# Replacements in a minibinder against a rosid RNA ligase/cyclic nucleotide phosphodiesterase family protein

The target is an RNA ligase/cyclic nucleotide phosphodiesterase family protein from rosids.

Target sequence: MEIPQGTSTPADKKHVYSVWAIPPEDVGGRLKRLMAGLASEFGGPQFEPHITVVGAIGLTEQDALEKFHSACDGLQAYTATVDRVATGTFFYQCVYLLLHPLPEVVEASAHCSGHFGYKSSTRKFNAIFHSSFSFMNSKRWVFLLLFYGFDFVDFGAYMSWIWEGVASKLIGRLLFGGKKCEVMRFVAFWECSGGTSLPVEPPFTYMPHLSLLYGDLTDDEKKEAQEKANILDESISGLSFPITRLALWKTDTEDLTLKSWKKIAECSLSPK

Starting minibinder sequence: GFSEEIVDLLEKMIRALMDAKDQGDEQLIEETELFYEPRLNKLFEKDGFTEKQAKAVYFFVDLFVF

A model of the two together, with the target as the first chain:
């Protein structure tokens, strides 16, 4: 019996899963050597070379498998092309290959993400971006209060506690750490009780990438790692390779060693 | 109070969320939250935060970033 009946079981527990596009074996080996070269100098855990198709999401294993197989159906093989080595601010996107967002690549991600429900999974942004009434009357804040389960009576006390305890520290760190415009926008909102100017909701964008190094490097270390990657593989820009397989991985984000990370399933994509 | 560990982790989360917002990348926003929130929740529990206090911190993050 794979799943016990009648009570909460291990099969009911949610875990973190990701959907990865797998490079061909020869490209994978080349990328592993590049990644090992970076890790030897800058540290960081070992992981399999991959393109993230669906980012980490909390699901039961049964639900993840069903969605993965559904997403694989009808998806054809496609081609990925490297733009350049880039750096980011997220632990899983510290140093990476930025890929050209070609239609096939974007469509593959959109197809798979739709099967995992991403187009409906971040409902607070709908509340923030779709309220045409919100800017003048603080109605955006009303939607957020409802989303988080606050009433107006207790909200003031919680925000005062946050301001006195942490907000001024964060403002100081971010103001002098390269986030001046963002900080000044928030401070102006906080002092003037006006809503922030919200941009028109951007179209969904997918930044296709293949991470080379995970970590929390400084800006100077990231610049050094970027330069090192280009030295270790001088012809990496413009590299093009087929994507013929996707994999479902269990990717516990609490495990920075990645030792618990494991492949759960794999599928082959239909040939063109 | 807010321990230095909580402040450090909040700063990292806020920086990553601001960049993801600038890219318009909804998946990266959710991935960032899924990465940082369990770590923050453990620190909140260690420091005796109530569920409402933890939610207030996340509401502040949303106001600050978005």
């Amino acid at each position: 019996m794979e799943i016990p009946q009648g009570t909460s079981t291990p099969a009911d527990k949610k875990h973190v899963y990701s959907v990865w596009a797998i490079p061909p074996e020869d490209v994978g080996g080349r990328l592993k050597r590049l990644m090992a070269g970076l890790a030897s100098e800058f540290g960081g855990p070992q992981f399999e070379p991959h393109i993230t198709v669906v980012g980490a999401i909390g699901l039961t294993e049964q639900d993840a498998l069903e969605k993965f197989h559904s997403a694989c159906d009808g998806l054809q093989a496609y081609t990925a092309t490297v733009d350049r080595v880039a750096t980011g601010t997220f632990f899983y996107q510290c140093v990476y290959l930025l890929l050209h967002p070609l239609p096939e690549v974007v469509e593959a991600s959109a197809h798979c993400s739709g099967h995992f429900g991403y187009k409906s999974s971040t409902r607070k942004f709908n509340a923030i971006f779709h309220s045409s009434f919100s800017f003048m009357n603080s109605k955006r804040w009303v939607f957020l209060l409802l989303f988080y389960g606050f009433d107006f009576v207790d909200f003031g006390a919680y925000m005062s506690w946050i301001w006195e305890g942490v907000a001024s520290k964060l403002i100081g760190r971010l103001l002098f750490g390269g986030k001046k415009c963002e900080v000044m926008r928030f401070v102006a909102f906080w002092e003037c009780s006006g809503g922030t100017s919200l941009p028109v909701e951007p179209p969904f964008t997918y930044m296709p990438h293949l991470s080379l190094l995970y970590g929390d490097l400084t800006d100077d270390e990231k610049k050094e790692a970027q330069e090192k990657a280009n030295i270790l593989d001088e012809s990496i820009s413009g590299l093009s390779f087929p994507i013929t397989r996707l994999a479902l991985w269990k990717t516990d984000t609490e495990d920075l060693t990645l030792k618990s990370w494991k492949k759960i399933a794999e599928c082959s994509l239909s040939p063109k | 109070g807010f321990s230095e560990e909580i402040v450090d982790l909040l700063e990292k989360m806020i920086r990553a969320l601001m960049d993801a917002k600038d890219q318009g990348d909804e998946q990266l926003i959710e991935e960032t939250e899924l990465f940082y929130e369990p770590r923050l929740n453990k620190l909140f529990e260690k420091d005796g935060f109530t569920e409402k206090q933890a939610k207030a911190v996340y509401f502040f993050v949303d106001l600050f970033v978005f």

All structures and rankings here come from computed predictions, not measurements.

## 1. D22Y and F66L

With D22Y and F66L, the design ranks level with the starting sequence, which remains the parent sequence. In binder helix 1, Y22 exchanges a like-charge approach to target E182 for contact with target P202. At the binder's tail, L66 leaves target F125 for F129, and its backbone hydrogen bond moves from target R140 to R185. These rearrangements bring no evident net gain.

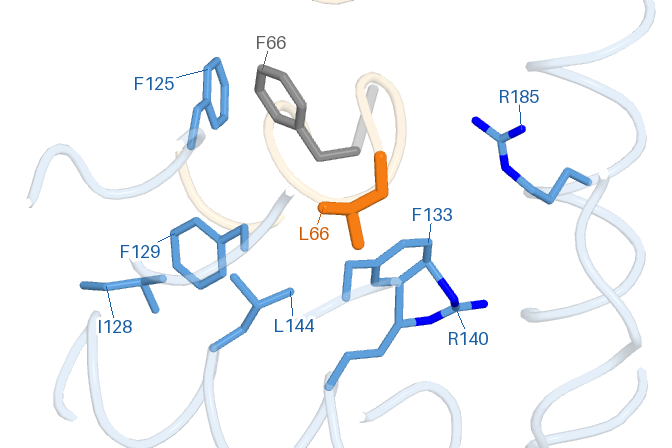
F66L, with the old side chain in gray, the new one in orange, and target residues including F125, F129, R140 and R185 in blue. Only one of the repeated predictions is pictured each time, with dashes for its possible hydrogen bonds; some don't hold up in repeat predictions, and the text doesn't count them.

## 2. M18F

M18F leaves the ranking essentially unchanged and is not kept. Both side chains rest against target K179 and E182 from helix 1, so the ring appears to offer these charged neighbors little that methionine does not.

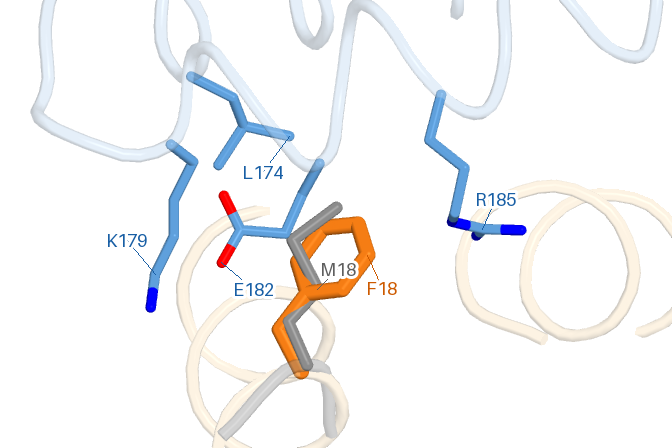
M18F beside target L174, K179, E182 and R185.

## 3. G24M

The G24M design ranks alongside the parent sequence, which stays. The binder's loop glycine makes a backbone hydrogen bond to target T205, whereas methionine leans on target P202, and binder Q27 loses contact with target Y118. The gain and losses may cancel.

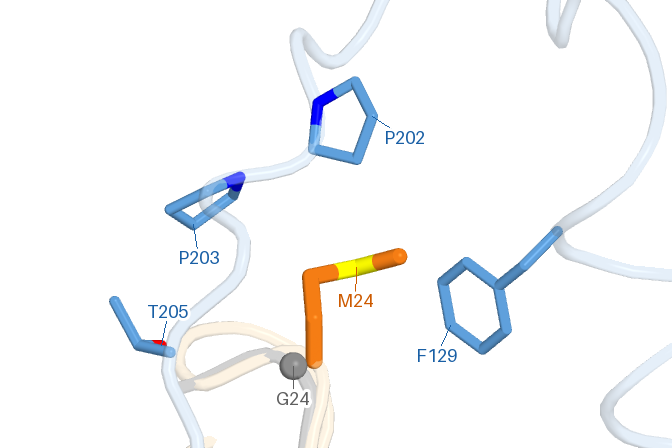
G24M with target F129, P202, P203 and T205.

## 4. E30D

E30D makes no appreciable difference to the ranking and is set aside. The shorter acid in helix 2 still reaches target Y118 but no longer T122, suggesting that the latter contact is dispensable here.

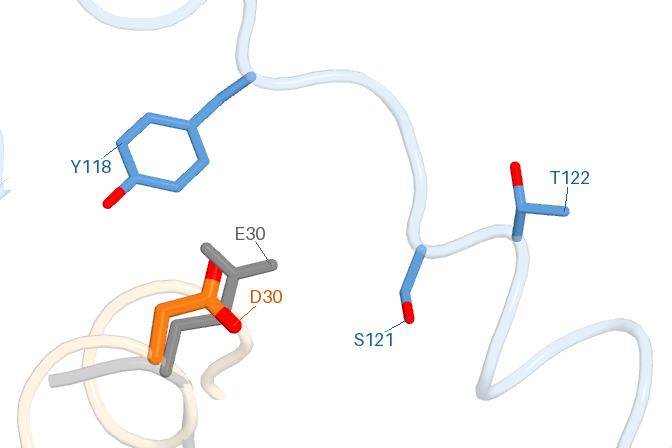
E30D near target Y118, S121 and T122.

## 5. K42F and F59I

Together, K42F and F59I rank lower and are dropped. Binder K42 forms a salt bridge with target E254, while F42 finds no stable partner. In helix 3, I59 stays among target L144, Y148, F150 and F155 but misses L145, which the larger ring reaches. The salt bridge from binder E33 to target K124 also disappears. Lost charge pairing, a less well filled hydrophobic patch, or both could be responsible.

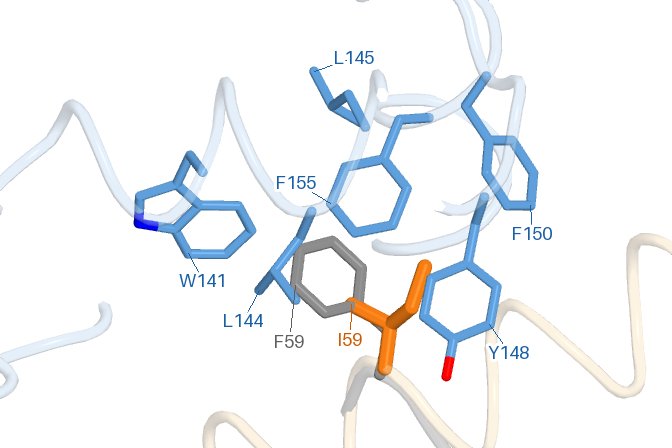
F59I among target W141, L144, L145, Y148, F150 and F155.

## 6. D8W and K21N

The design carrying D8W and K21N roughly ties with the parent sequence and is not adopted. W8 gives up a salt bridge to target R173 and only grazes target D216, and binder E4 and K12 lose their salt bridges too. N21 removes a positive charge near target R185, which may compensate.

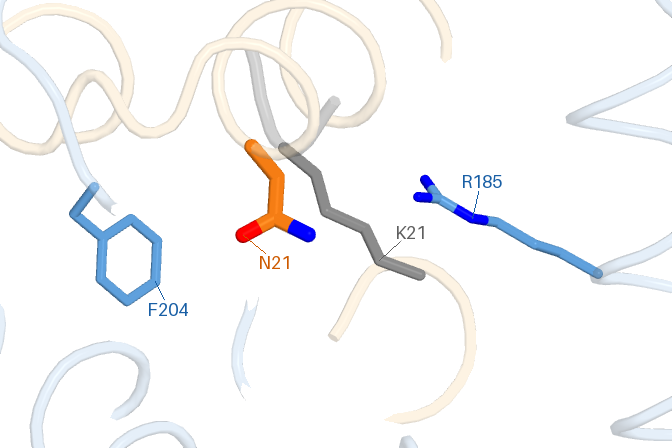
K21N with target R185 and F204.

## 7. T32I

T32I ranks higher, and this design becomes the parent sequence. Both residues lie against target F90 from helix 2. Isoleucine keeps threonine's branched shape but replaces the hydroxyl with hydrocarbon, probably a better match for an aromatic ring. The gain comes although binder R39 loses its hydrogen bond to the backbone of target E254.

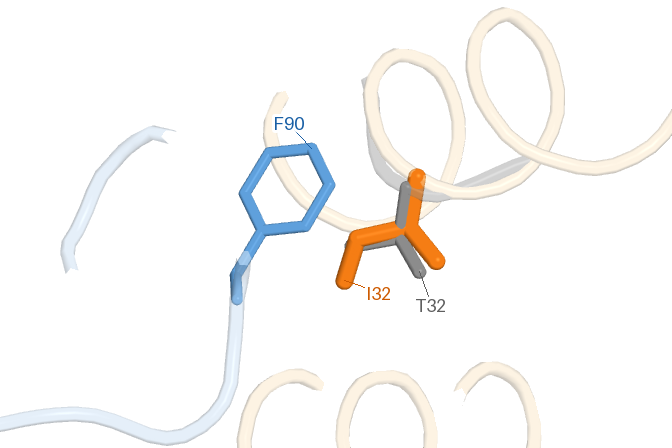
T32I beside target F90.

## 8. Q53E

The ranking holds steady with Q53E, so the parent sequence stands. Glutamate lies along target Y158 and W161 as glutamine does, suggesting that this helix 3 contact depends little on charge.

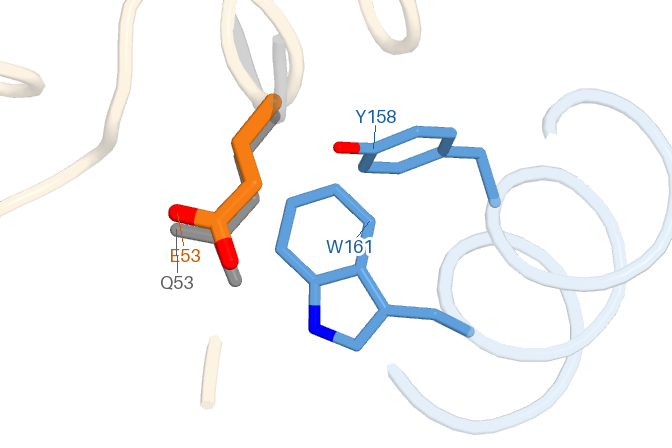
Q53E with target Y158 and W161.

## 9. E26Q and E30D

Combining E26Q with E30D gives a design that ranks higher, and both are carried forward. Binder E26 rests on target F125, while neutral Q26 only brushes T122, F125 and F204. D30 keeps contact with target Y118 but loses a hydrogen bond to T122. The contacts do not explain the gain. E30D alone changes little in design 4, which hints at E26Q or the combination, though that comparison uses an earlier parent sequence.

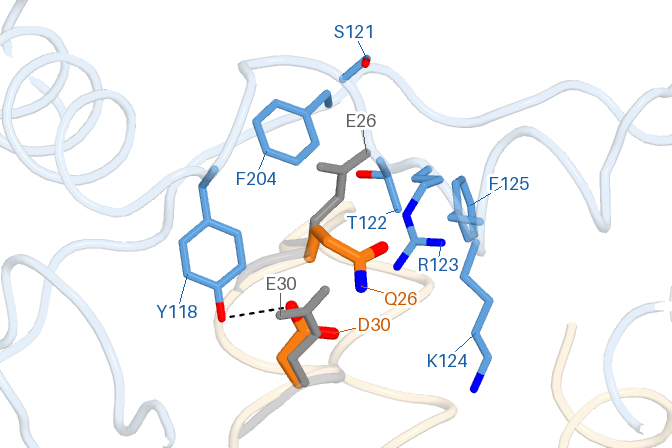
E26Q and E30D near target Y118, T122, F125 and F204.

## 10. I32K

I32K ranks far lower, and isoleucine stays. Lysine still touches target F90, but it probably pays heavily for holding a charge against a nonpolar surface. Binder E31 also loses its packing against target A56. Threonine, isoleucine and lysine all reach F90, and the ranking follows their hydrophobicity.

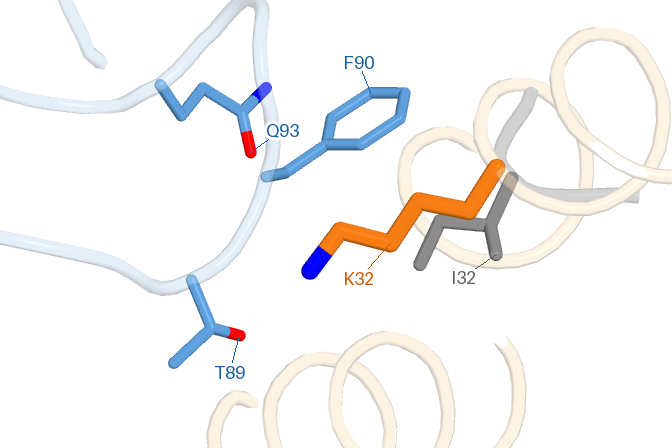
I32K with target T89, F90 and Q93.

## 11. L63K

With L63K the design ranks lower and is discarded. Near the end of helix 3, leucine nestles among target L144, F186 and F189. Lysine retains only F189, and the backbone hydrogen bond shifts from target R140 to R185. This hydrophobic cluster seems a poor home for a charged side chain.

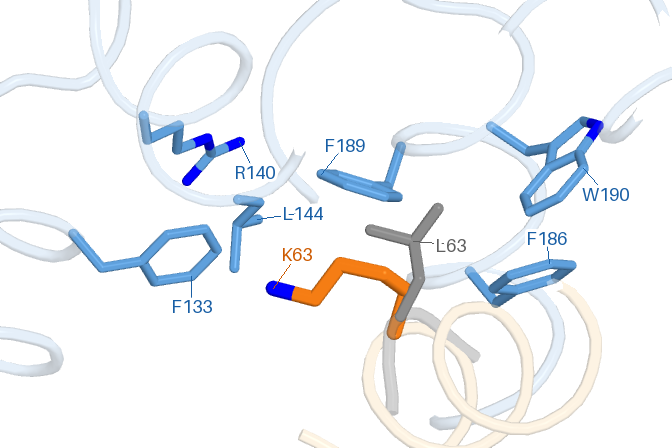
L63K among target R140, L144, F186 and F189.

## 12. Q27M

The Q27M design ranks higher and takes over as the parent sequence. Early in helix 2, glutamine hydrogen-bonds to target S113 and the G55 backbone and touches Y118. Methionine forgoes those bonds and fits against target V54, G55, Y118 and Y206, while binder E31 gains a hydrogen bond to the backbone of target A56. Flexible nonpolar packing appears to be worth more in this pocket than glutamine's polar contacts.

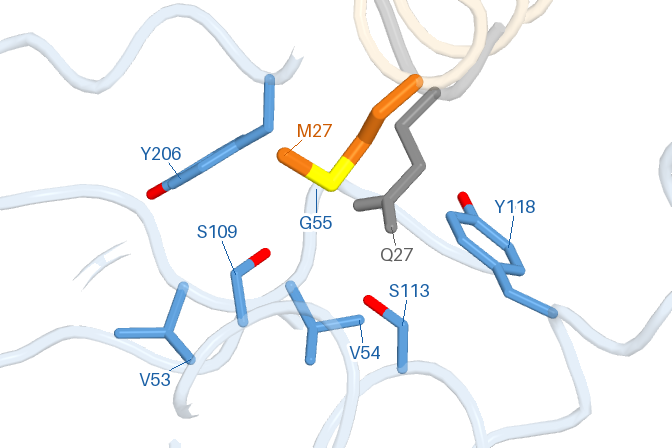
Q27M with target V54, G55, S113, Y118 and Y206.

## 13. F60Y and F64Y

F60Y and F64Y together rank higher, and both enter the parent sequence. In helix 3, Y60 keeps target I162 and A167 but leaves L170 and F186. Y64 keeps target L174 and exchanges I171 and F186 for E182. A hydroxyl may suit the border between hydrophobic and charged surface, but neither replacement is tested alone, so the credit belongs to the pair.

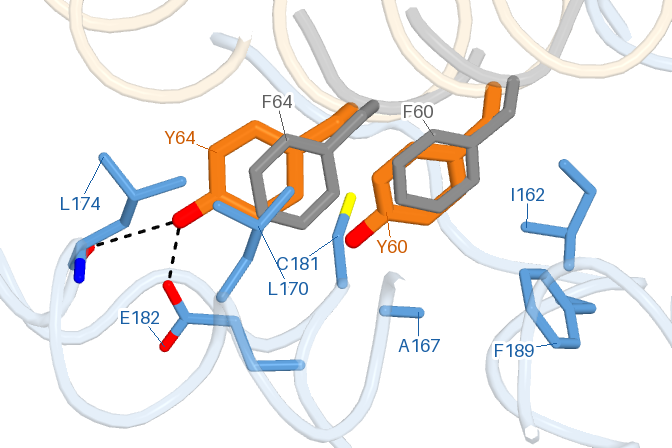
F60Y and F64Y near target I162, A167, L170, L174 and E182.

## 14. L34F

L34F ranks higher and is carried forward. From helix 2, phenylalanine preserves leucine's contacts with target V16, A56 and I57 and extends to T253, plausibly covering this patch more fully. Elsewhere, binder D25 meets target M207, and the backbones of binder Q26 and target T205 form a hydrogen bond, which may also contribute.

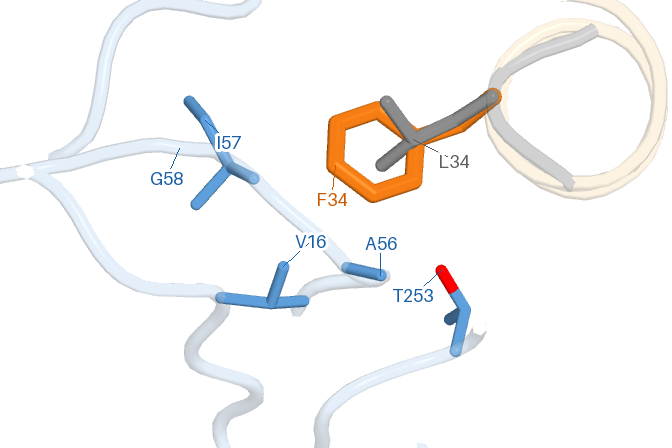
L34F with target V16, A56, I57 and T253.

## 15. M18F

On the current parent sequence, M18F ranks about the same and is left out. Methionine now only skims target K179, whereas phenylalanine settles against target E182. As in design 2, a ring seems to gain little on this charged surface.

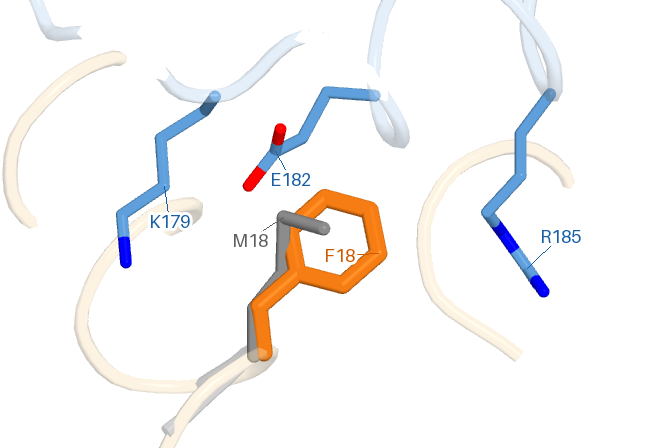
M18F near target K179, E182 and R185.

## 16. M27W

M27W ranks far below the parent sequence, so methionine is retained. Tryptophan keeps target Y206 but contacts S113 and Y118 in place of V53 and V54, and binder E31 loses its packing against target G55. The rigid indole is probably too bulky to sit where methionine does.

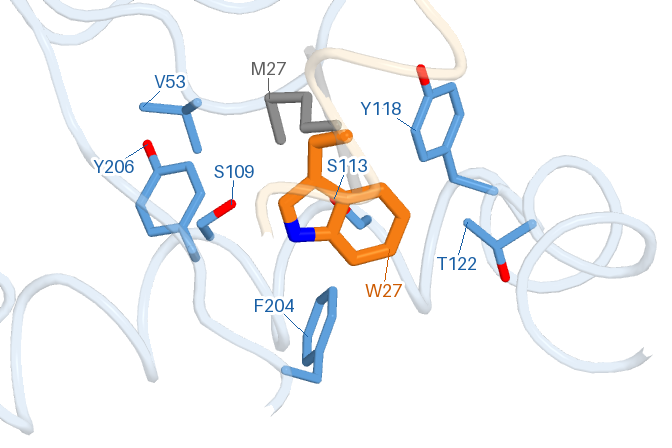
M27W among target V53, S113, Y118 and Y206.

## 17. R39F and Q53M

Pairing R39F with Q53M yields a comparable rank, and neither is kept. F39 trades a hydrogen bond to the backbone of target T253 for packing against E254 and L256. M53 touches target Y158 and W161, just as glutamine and glutamate do. Binder D30 loses its hydrogen bond to target S121, so added packing may merely offset lost polar contacts.

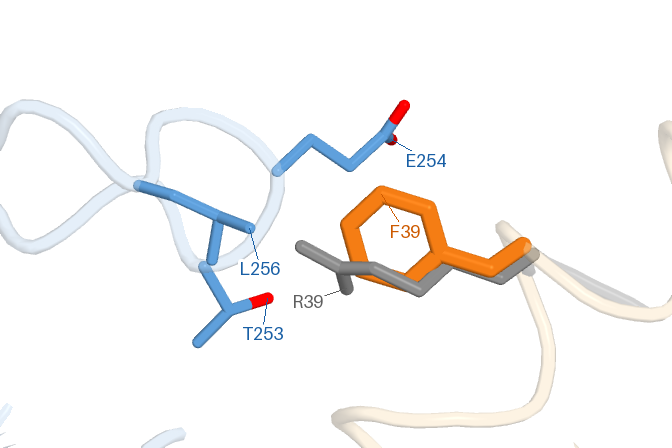
R39F beside target T253, E254 and L256.

## The final design and what the predictions favor

Design 14 is the best overall. It carries E26Q, Q27M, E30D, T32I, L34F, F60Y and F64Y, ranks far higher than the starting sequence, and has a confidently predicted interface.

Final sequence: GFSEEIVDLLEKMIRALMDAKDQGDQMLIDEIEFFYEPRLNKLFEKDGFTEKQAKAVYFYVDLYVF

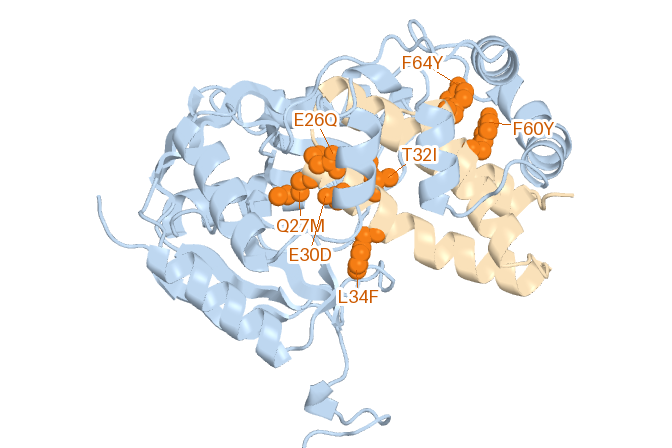
The whole final complex, with the target in pale blue, the binder in pale orange, and side chains that differ from the start as orange spheres.

The clearest predicted preferences lie in binder helix 2, where nonpolar side chains of suitable size do best. The predictions favor flexible methionine at 27 against target V53, V54 and Y206, isoleucine at 32 against target F90, and phenylalanine at 34 across target V16, A56 and I57. Binder L28, F35 and Y36 also surround target F90, though they are never varied. Q26 and D30 are favored as a pair.

Helix 3 supplies another largely hydrophobic face. The favored designs keep aromatic F59 against the target patch around L145 and F150, keep L63 near target L144 and F189, and have tyrosines at both 60 and 64. Position 53 tolerates glutamine, glutamate or methionine.

Around these patches, the modelled interface pairs opposite charges: binder E4, D8 and E11 with target R173, binder K42 with target E254, and binder E33 and D62 with target K124. Their individual value is not isolated, and design 6 loses some without falling in rank.

The predictions argue against lysine at 32 or 63, tryptophan at 27, and K42F combined with F59I, while extra bulk at 18 or 24 brings no clear benefit. Overall, they favor a binder that fills the target's nonpolar patches without overcrowding them and keeps its charges beside polar partners.